# Fitting an antibody to a GNAT family acetyltransferase

A tryptophan, set in a helix among charged and nonpolar neighbors, is the most distinctive residue of this site on a GNAT family acetyltransferase from Oscillospiraceae. The binder is an antibody Fv. None of these binders has been made or assayed; their structures and binding effects are all predictions.

The target sequence, possibly one domain of the protein: MFDMQKLVYFTEGNRFAGSHSEGGGLIRYRVEPDRENEKLLAWCWHEDLCFERAKEKSEESFPLTQEGLDALVLWLQERFEEHT

The starting antibody: VH: QVQLTESGPGLVAPSQSLSITCTVSGFSLTSHRVHWVRQPPGKGLEWLVVIGAVGNAKYNSALKSRLSISKDNSKSQVFLKMNSLQTDDTAMYYCARDTSMDYWGQGTTLTVSS VL: DIELTQSPATLSVTPGDSVSLSCRASQSISIVLHWYQQKSHESPRLLIKYASFLHSGIPSRFSGSGSGTDFTLSINSVETEDFGMYFCQQSKSWPTTFGGGTKLEIK

Predicted starting complex, target first:
């Protein structure tokens, strides 16, 4: 299970960064609310570098809702499985 | 910007093999997956296969015995091969980026006919 | 495999009408459903991702709703360029699958 904050964390304007490693694979990710457009912005990458230094990031957006957050976590799982 | 372009033989005889190429630009094949989707004339969309950033693939089970996918990251090319073609494989073949398919190529027509 | 059933198969409308297109999944897919438009002789174009998120560059007259098994694409005040085919796609589970499509036509 990927480490993630509750929806209210994002509806209050907070950003989150996390990582998951398993079987020699690595994914790092960043999630930010865009409250003006009511969405969650997500980035993930497989380099062991911070957001600013990573060169190959995947980007996606989801609705700023519980269903959107759940889909974001599924997307992170998919990106990790693809890379391992 | 982001672009995908399919190229293929156009016309192929039954029982032969299809080889088509998706050439991409504006993104890296090491960071995005590429799907192949086909559309028979006047019909809907059928997902065929995906190749992921690390080269792992998932196939439509009904077609898996006849399909193979590979890529060359340095040439920004994805390759689809389909064996034992039949007339009902006649379709437009598209490549598309990522699973929410935010970019599609223009497609390449395959006609399987004697 | 998750089957997507789109209805109606054909929807005939006059420009300016508002319409809704249905996509129903054979099992819950949460919100992991995407909508595409395909005009004659063109490639599909992503309209909406994750049930309700409007893709960049798509006019605001398009909107999506739903979760679980029942999903709707709505077009407020159809314009002449909106006629064509509309497909839904689920990506909750492998294999990813498409609905059979709805044809939006003038009349």
């Amino acid at each position: 299970m990927f480490d993630m904050q509750k929806l209210v964390y994002f509806t209050e304007g907070n950003r989150f960064a996390g990582s998951h490693s398993e079987g020699g694979g690595l994914i790092r990710y960043r999630v930010e609310p865009d409250r003006e457009n009511e969405k969650l912005l997500a980035w993930c990458w497989h380099e062991d570098l911070c957001f600013e230094r990573a060169k190959e990031k995947s980007e996606e957006s989801f609705p700023l809702t519980q269903e959107g957050l759940d889909a974001l976590v599924l997307w992170l799982q998919e990106r990790f499985e693809e890379h391992t | 910007q982001v672009q995908l372009t399919e190229s293929g033989p156009g016309l192929v005889a039954p029982s032969q093999s299809l080889s088509i190429t998706c050439t991409v630009s504006g993104f890296s094949l090491t960071s995005h997956r590429v799907h192949w989707v086909r559309q028979p004339p006047g019909k809907g969309l059928e997902w065929l296969v995906v190749i992921g950033a690390v080269g792992n693939a998932k196939y439509n089970s009904a077609l898996k015995s006849r399909l193979s996918i590979s890529k060359d990251n340095s040439k920004s090319q994805v390759f689809l091969k389909m064996n034992s073609l039949q007339t009902d494989d006649t379709a437009m073949y598209y490549c598309a980026r990522d699973t929410s398919m935010d970019y599609w190529g223009q497609g390449t027509t395959l006609t399987v006919s004697s | 495999d998750i089957e997507l059933t789109q209805s109606p198969a054909t929807l005939s409308v006059t420009p300016g009408d508002s319409v809704s297109l249905s996509c129903r999944a054979s099992q819950s897919i949460s919100i992991v459903l995407h909508w595409y438009q395909q005009k004659s002789h063109e490639s599909p174009r992503l309209l909406i991702k994750y049930a309700s998120f409007l893709h960049s560059g798509i006019p605001s007259r398009f909107s999506g709703s739903g979760s679980g098994t029942d999903f709707t694409l709505s077009i407020n005040s159809v314009e002449t360029e909106d006629f064509g085919m509309y497909f839904c796609q689920q990506s909750k589970s492998w294999p990813t699958t498409f609905g059979g499509g709805t044809k939006l036509e003038i009349k």

Heavy- and light-chain residues carry the prefixes H: and L:, and target residues have none. Numbering runs sequentially along each chain and follows no antibody scheme. Each mutant is built on, and compared with, the best design so far.

## The target's strands and helices

What happens with threonine in place of H:Ser31 in CDR-H1 and valine in place of L:Phe53 in CDR-L2? The mutant ranks far higher, and both replacements are kept. The starting antibody has no reliable modelled position on the target. Now H:Thr31 rests against Glu56 and hydrogen-bonds through its backbone to Arg79, while L:Val53 nestles against Lys39, Phe62 and Pro63. A compact nonpolar side chain plausibly suits that strand surface, but neither replacement can claim the gain alone.

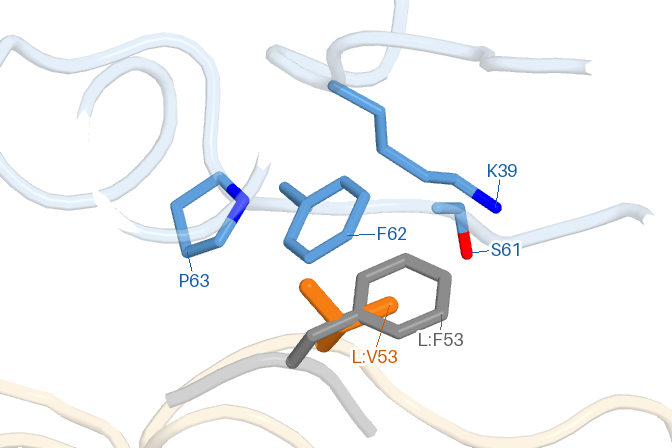
Valine in place of L:Phe53 beside Lys39, Ser61, Phe62 and Pro63, with the old side chain gray, the new one orange and target residues blue. These views use one predicted model apiece and draw its polar contacts as dashes; the discussion ignores those that don't recur across predictions.

How does the design fare with arginine in place of H:Ala53 in CDR-H2 and phenylalanine in place of L:Val53? It ranks worse. The alanine only grazes Glu82 and His83, whereas the arginine packs against His46 and hydrogen-bonds to it. The phenylalanine keeps Pro63 but trades Lys39 and Phe62 for Glu67, Gly68 and Ala71. The antibody shifts, and H:Val54 loses His83. Either larger side chain could be responsible.

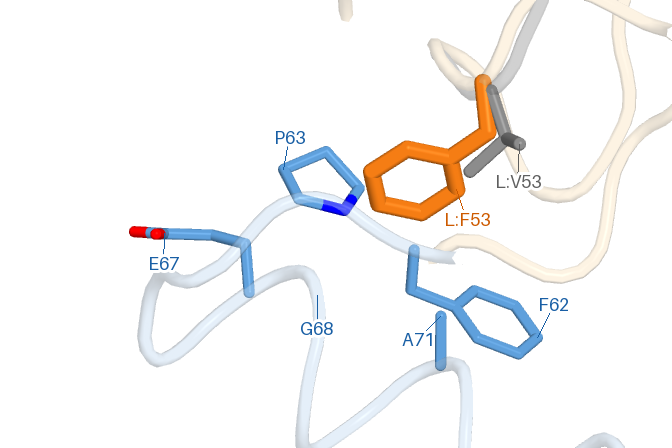
Phenylalanine in place of L:Val53 near Phe62, Pro63, Glu67, Gly68 and Ala71, with the old binder laid onto the new pose.

What about arginine in place of L:Val32 in CDR-L1? Predicted affinity is far lower. The valine has no lasting contact with the target, and the arginine reaches Leu74. However, the antibody moves, taking neighboring L:Ile31 off Pro63 and Glu67 and bringing H:Asp98 near the like charge of Glu82. The long side chain seems to fit only at the expense of the existing arrangement.

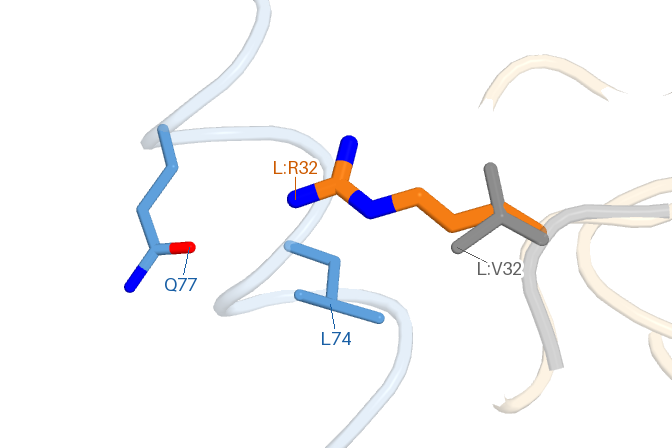
Arginine in place of L:Val32 near Leu74 and Gln77, with the old binder superimposed on the new pose.

## The C-terminal helix and the Glu56 loop

What does proline in place of H:Ala53 do? It is predicted to be advantageous and is carried forward. Where alanine merely brushes Glu82 and His83, proline packs against Glu82. Its ring may fill a small gap beside the helix while stiffening CDR-H2.

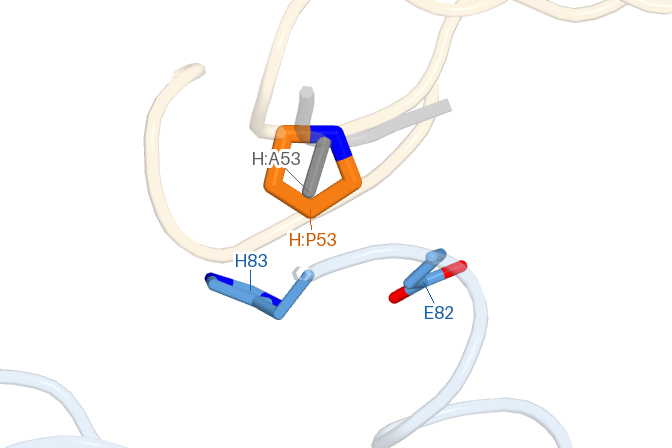
Proline in place of H:Ala53, with Glu82 and His83.

How do leucine in place of H:Thr31 and tyrosine in place of H:His32 compare? The mutant ranks about the same and is not adopted. Leucine exchanges the hydrogen bond that threonine now makes to Glu56 for packing on Glu56 and Lys57. Tyrosine skims Lys57, Ser58 and Glu59, where histidine has no steady partner. Elsewhere, H:Asp98 gains a salt bridge to Arg79 and H:Ser100 loses its hydrogen bond to Glu60, so gains and losses may cancel.

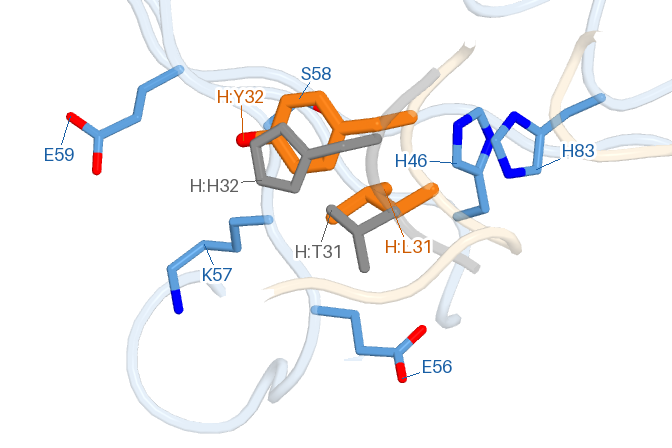
Leucine in place of H:Thr31 and tyrosine in place of H:His32, with His46, Glu56, Lys57, Ser58, Glu59 and His83.

With H:Pro53 present, what comes of arginine in place of L:Val32? Again it ranks far lower. Unlike the disengaged valine, arginine packs on Leu74, hydrogen-bonds to Gln77 and forms a salt bridge with Glu78. Yet the antibody shifts, H:Thr31 loses its bond to Glu56, and H:Val54 leaves His83. Attractive local chemistry apparently cannot repay the disruption across the interface.

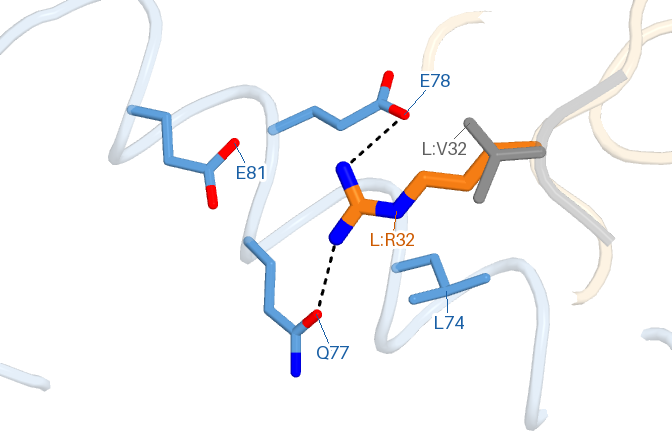
Arginine in place of L:Val32 near Leu74, Gln77, Glu78 and Glu81, with the old binder laid onto the new pose.

What follows from asparagine in place of H:Arg33 in CDR-H1 and isoleucine in place of H:Ser100 in CDR-H3? The pair is computed to be favorable, and both stay. The arginine forms a salt bridge with Glu82 but sits close to the positive Arg79; neutral asparagine hydrogen-bonds to Glu82 without that repulsion. Isoleucine gives up serine's hydrogen bond to Glu60 and only grazes that residue, and L:Tyr50 loses Pro63. Relief of the charge conflict is a plausible explanation, though neither replacement is tried alone.

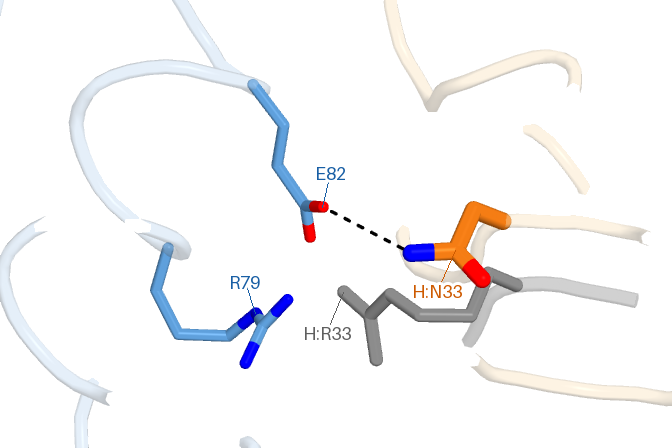
Asparagine in place of H:Arg33, with Arg79 and Glu82.

## CDR-L1 and CDR-L3

Does threonine in place of L:Ser30 make a difference? It is predicted to be tolerated, with no clear gain, and serine stays. Serine's faint contact with Glu67 disappears, while L:Ser67 picks up a hydrogen bond to that glutamate. Position 30 appears peripheral.

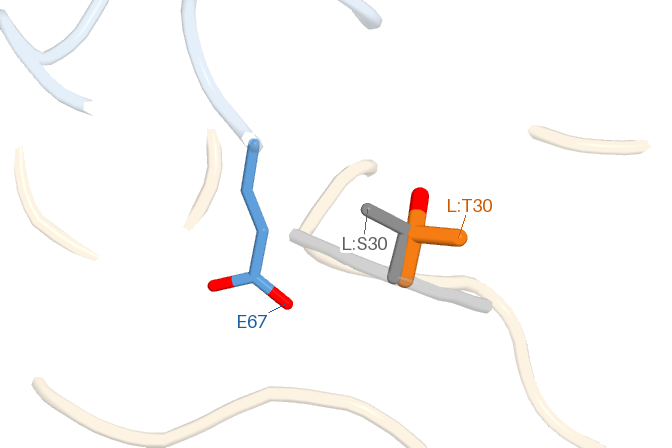
Threonine in place of L:Ser30, with Glu67.

And valine in place of L:Ile29, together with phenylalanine in place of L:Lys92 in CDR-L3? Predicted affinity is essentially unchanged, so neither is retained. Both residues at position 29 lack a steady target contact. Phenylalanine packs on Leu74, which lysine hardly reaches. The nonpolar match is chemically reasonable, but the contacts do not explain why it brings no gain.

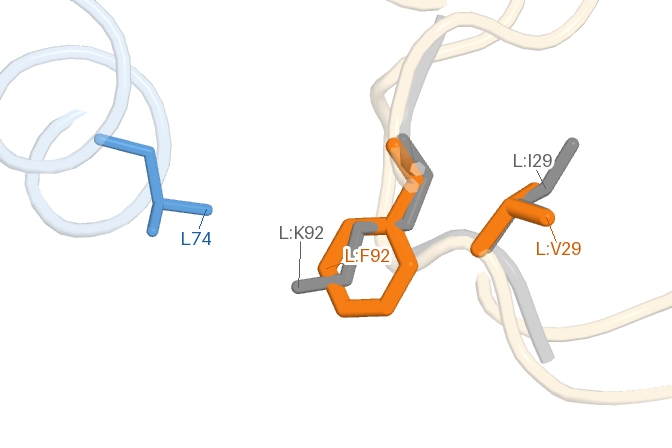
Phenylalanine in place of L:Lys92 and valine in place of L:Ile29, with Leu74.

## Around CDR-H2 and CDR-L2

What is the effect of aspartate in place of H:Pro53 and arginine in place of L:Ser52? Together they are predicted to be severely damaging. Aspartate packs against and hydrogen-bonds to His83, but proline's packing on Glu82 is gone. Arginine finds no steady partner, where serine lightly touches Pro63. A negative charge near Glu82 may be costly, although the two effects cannot be separated.

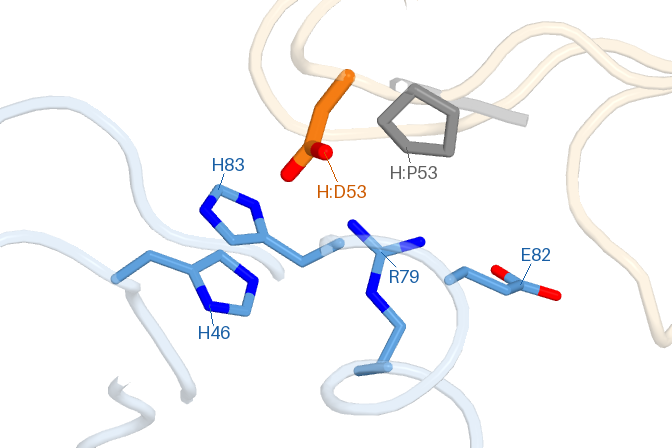
Aspartate in place of H:Pro53, with His46, Arg79, Glu82 and His83.

How about tryptophan in place of L:Ser52 and glycine in place of L:Val53? This mutant ranks far worse. Valine covers Lys39, Ser61, Phe62 and Pro63, and glycine holds none of them. Tryptophan extends well beyond serine's light touch on Pro63 and takes over most of that patch. Covering the surface from the next position is seemingly no substitute, and glycine may also loosen the loop.

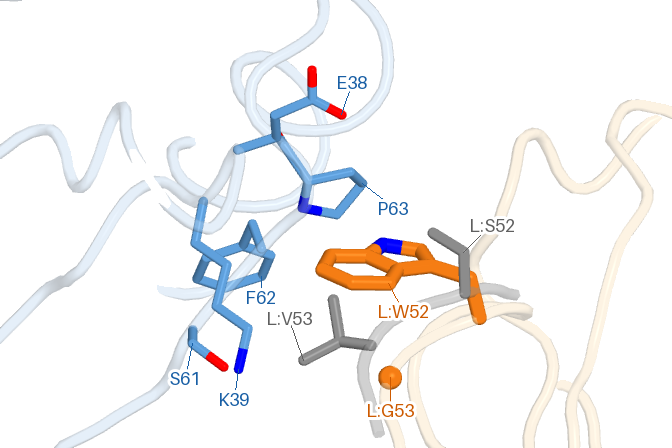
Tryptophan in place of L:Ser52 and glycine in place of L:Val53, with Glu38, Lys39, Ser61, Phe62 and Pro63.

What happens with histidine in place of both H:Pro53 and L:Ile31? Predicted affinity is much lower. H:His53 still packs on Glu82 and adds contacts with His83, including a hydrogen bond to its backbone. L:His31, however, loses isoleucine's hold on Pro63, Glu67 and Ala71. The antibody shifts and L:Tyr50 comes away from Glu60. The lost nonpolar packing is a likely contributor, but the heavy-chain replacement may share the blame.

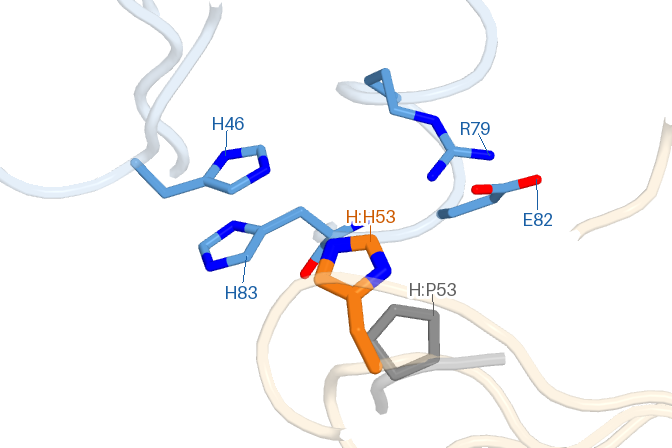
Histidine in place of H:Pro53, with His46, Arg79, Glu82 and His83.

What does valine in place of H:Thr30 in CDR-H1 change? The design ranks much as before, and threonine remains. Threonine brushes Glu56 and His83, and the similarly shaped valine brushes only His83. The hydroxyl group appears to contribute little here.

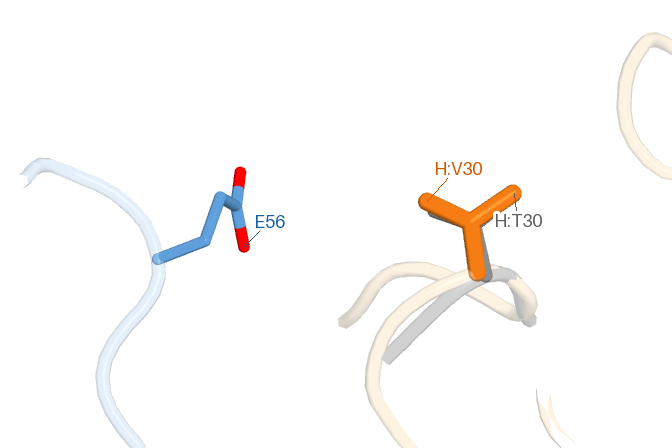
Valine in place of H:Thr30, with Glu56.

Where do glutamate in place of H:Val54 and isoleucine in place of L:Val53 lead? The combination is computed to be strongly unfavorable. Glutamate preserves valine's packing on His83 and adds a hydrogen bond, but isoleucine retains only Pro63 from the strand patch. The antibody moves, and L:Ile31 swaps Pro63, Glu67 and Ala71 for Leu74. Either the extra bulk or the new charge near an acidic helix could drive the shift.

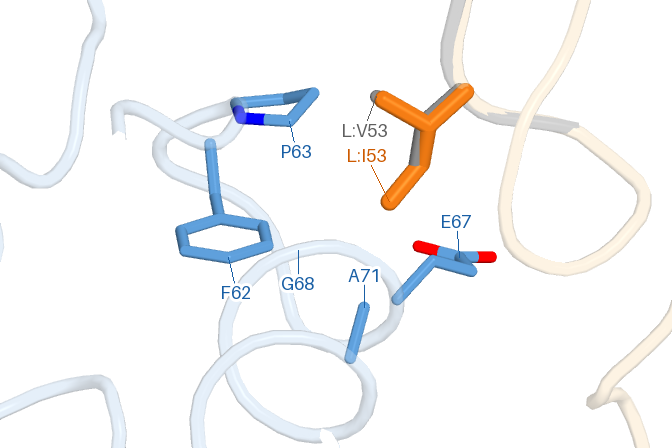
Isoleucine in place of L:Val53 near Phe62, Pro63, Glu67, Gly68 and Ala71, with the old binder laid onto the new pose.

How does threonine in place of H:Pro53 fare? It ranks lower. Like the original alanine, threonine makes only glancing contact with Glu82 and His83. This single replacement supports the idea that proline's close packing, its rigidity, or both are useful.

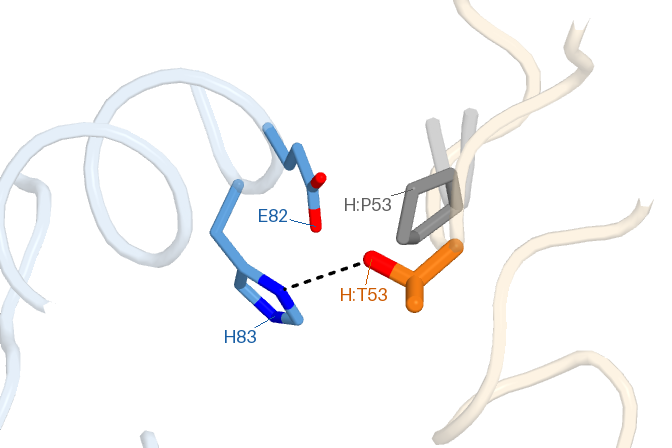
Threonine in place of H:Pro53, with Glu82 and His83.

## What this target wants from a binder

The best design carries H:Thr31, H:Asn33, H:Pro53, H:Ile100 and L:Val53. It ranks far higher than the starting antibody, and its interface is predicted with confidence.

Its sequence: VH: QVQLTESGPGLVAPSQSLSITCTVSGFSLTTHNVHWVRQPPGKGLEWLVVIGPVGNAKYNSALKSRLSISKDNSKSQVFLKMNSLQTDDTAMYYCARDTIMDYWGQGTTLTVSS VL: DIELTQSPATLSVTPGDSVSLSCRASQSISIVLHWYQQKSHESPRLLIKYASVLHSGIPSRFSGSGSGTDFTLSINSVETEDFGMYFCQQSKSWPTTFGGGTKLEIK

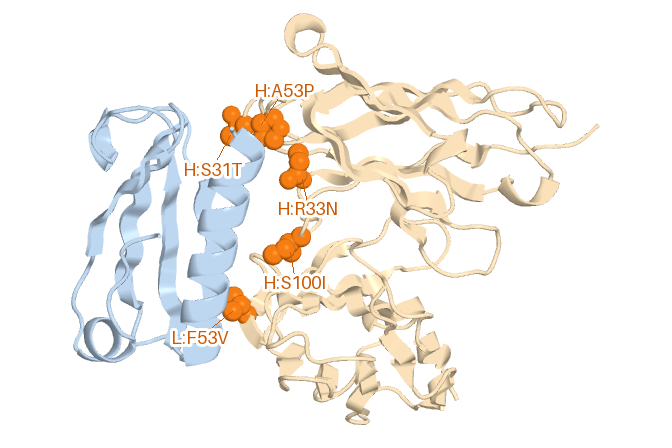
The whole final complex, with the target pale blue, the binder pale orange and side chains that differ from the start as orange spheres.

On the light chain, the predictions favor compact nonpolar packing: L:Val53 against Lys39, Ser61, Phe62 and Pro63, and L:Ile31 against Pro63, Glu67 and Ala71. Every mutant that changes either ranks lower, although each also carries a second replacement. The aromatic L:Tyr50 lies against Glu60, Phe62 and Ala71, and the framework residue L:Lys49 supplies a positive charge for Glu60; neither is varied here.

On the heavy chain, the predictions favor proline at position 53 against Glu82, with nonpolar H:Val54 on His83. Small, neutral polar residues supply the hydrogen bonds, H:Thr31 to Glu56 and H:Asn33 to Glu82, though leucine at position 31 is tolerated alongside H:Tyr32. The modest changes tried at H:Thr30 and L:Ser30 matter little.

The predictions argue most directly against arginine in place of L:Val32 and, more tentatively, against a positive charge beside Arg79 or acidic residues in CDR-H2. Above all, they disfavor replacements that gain a local contact while moving the antibody off the contacts it already has.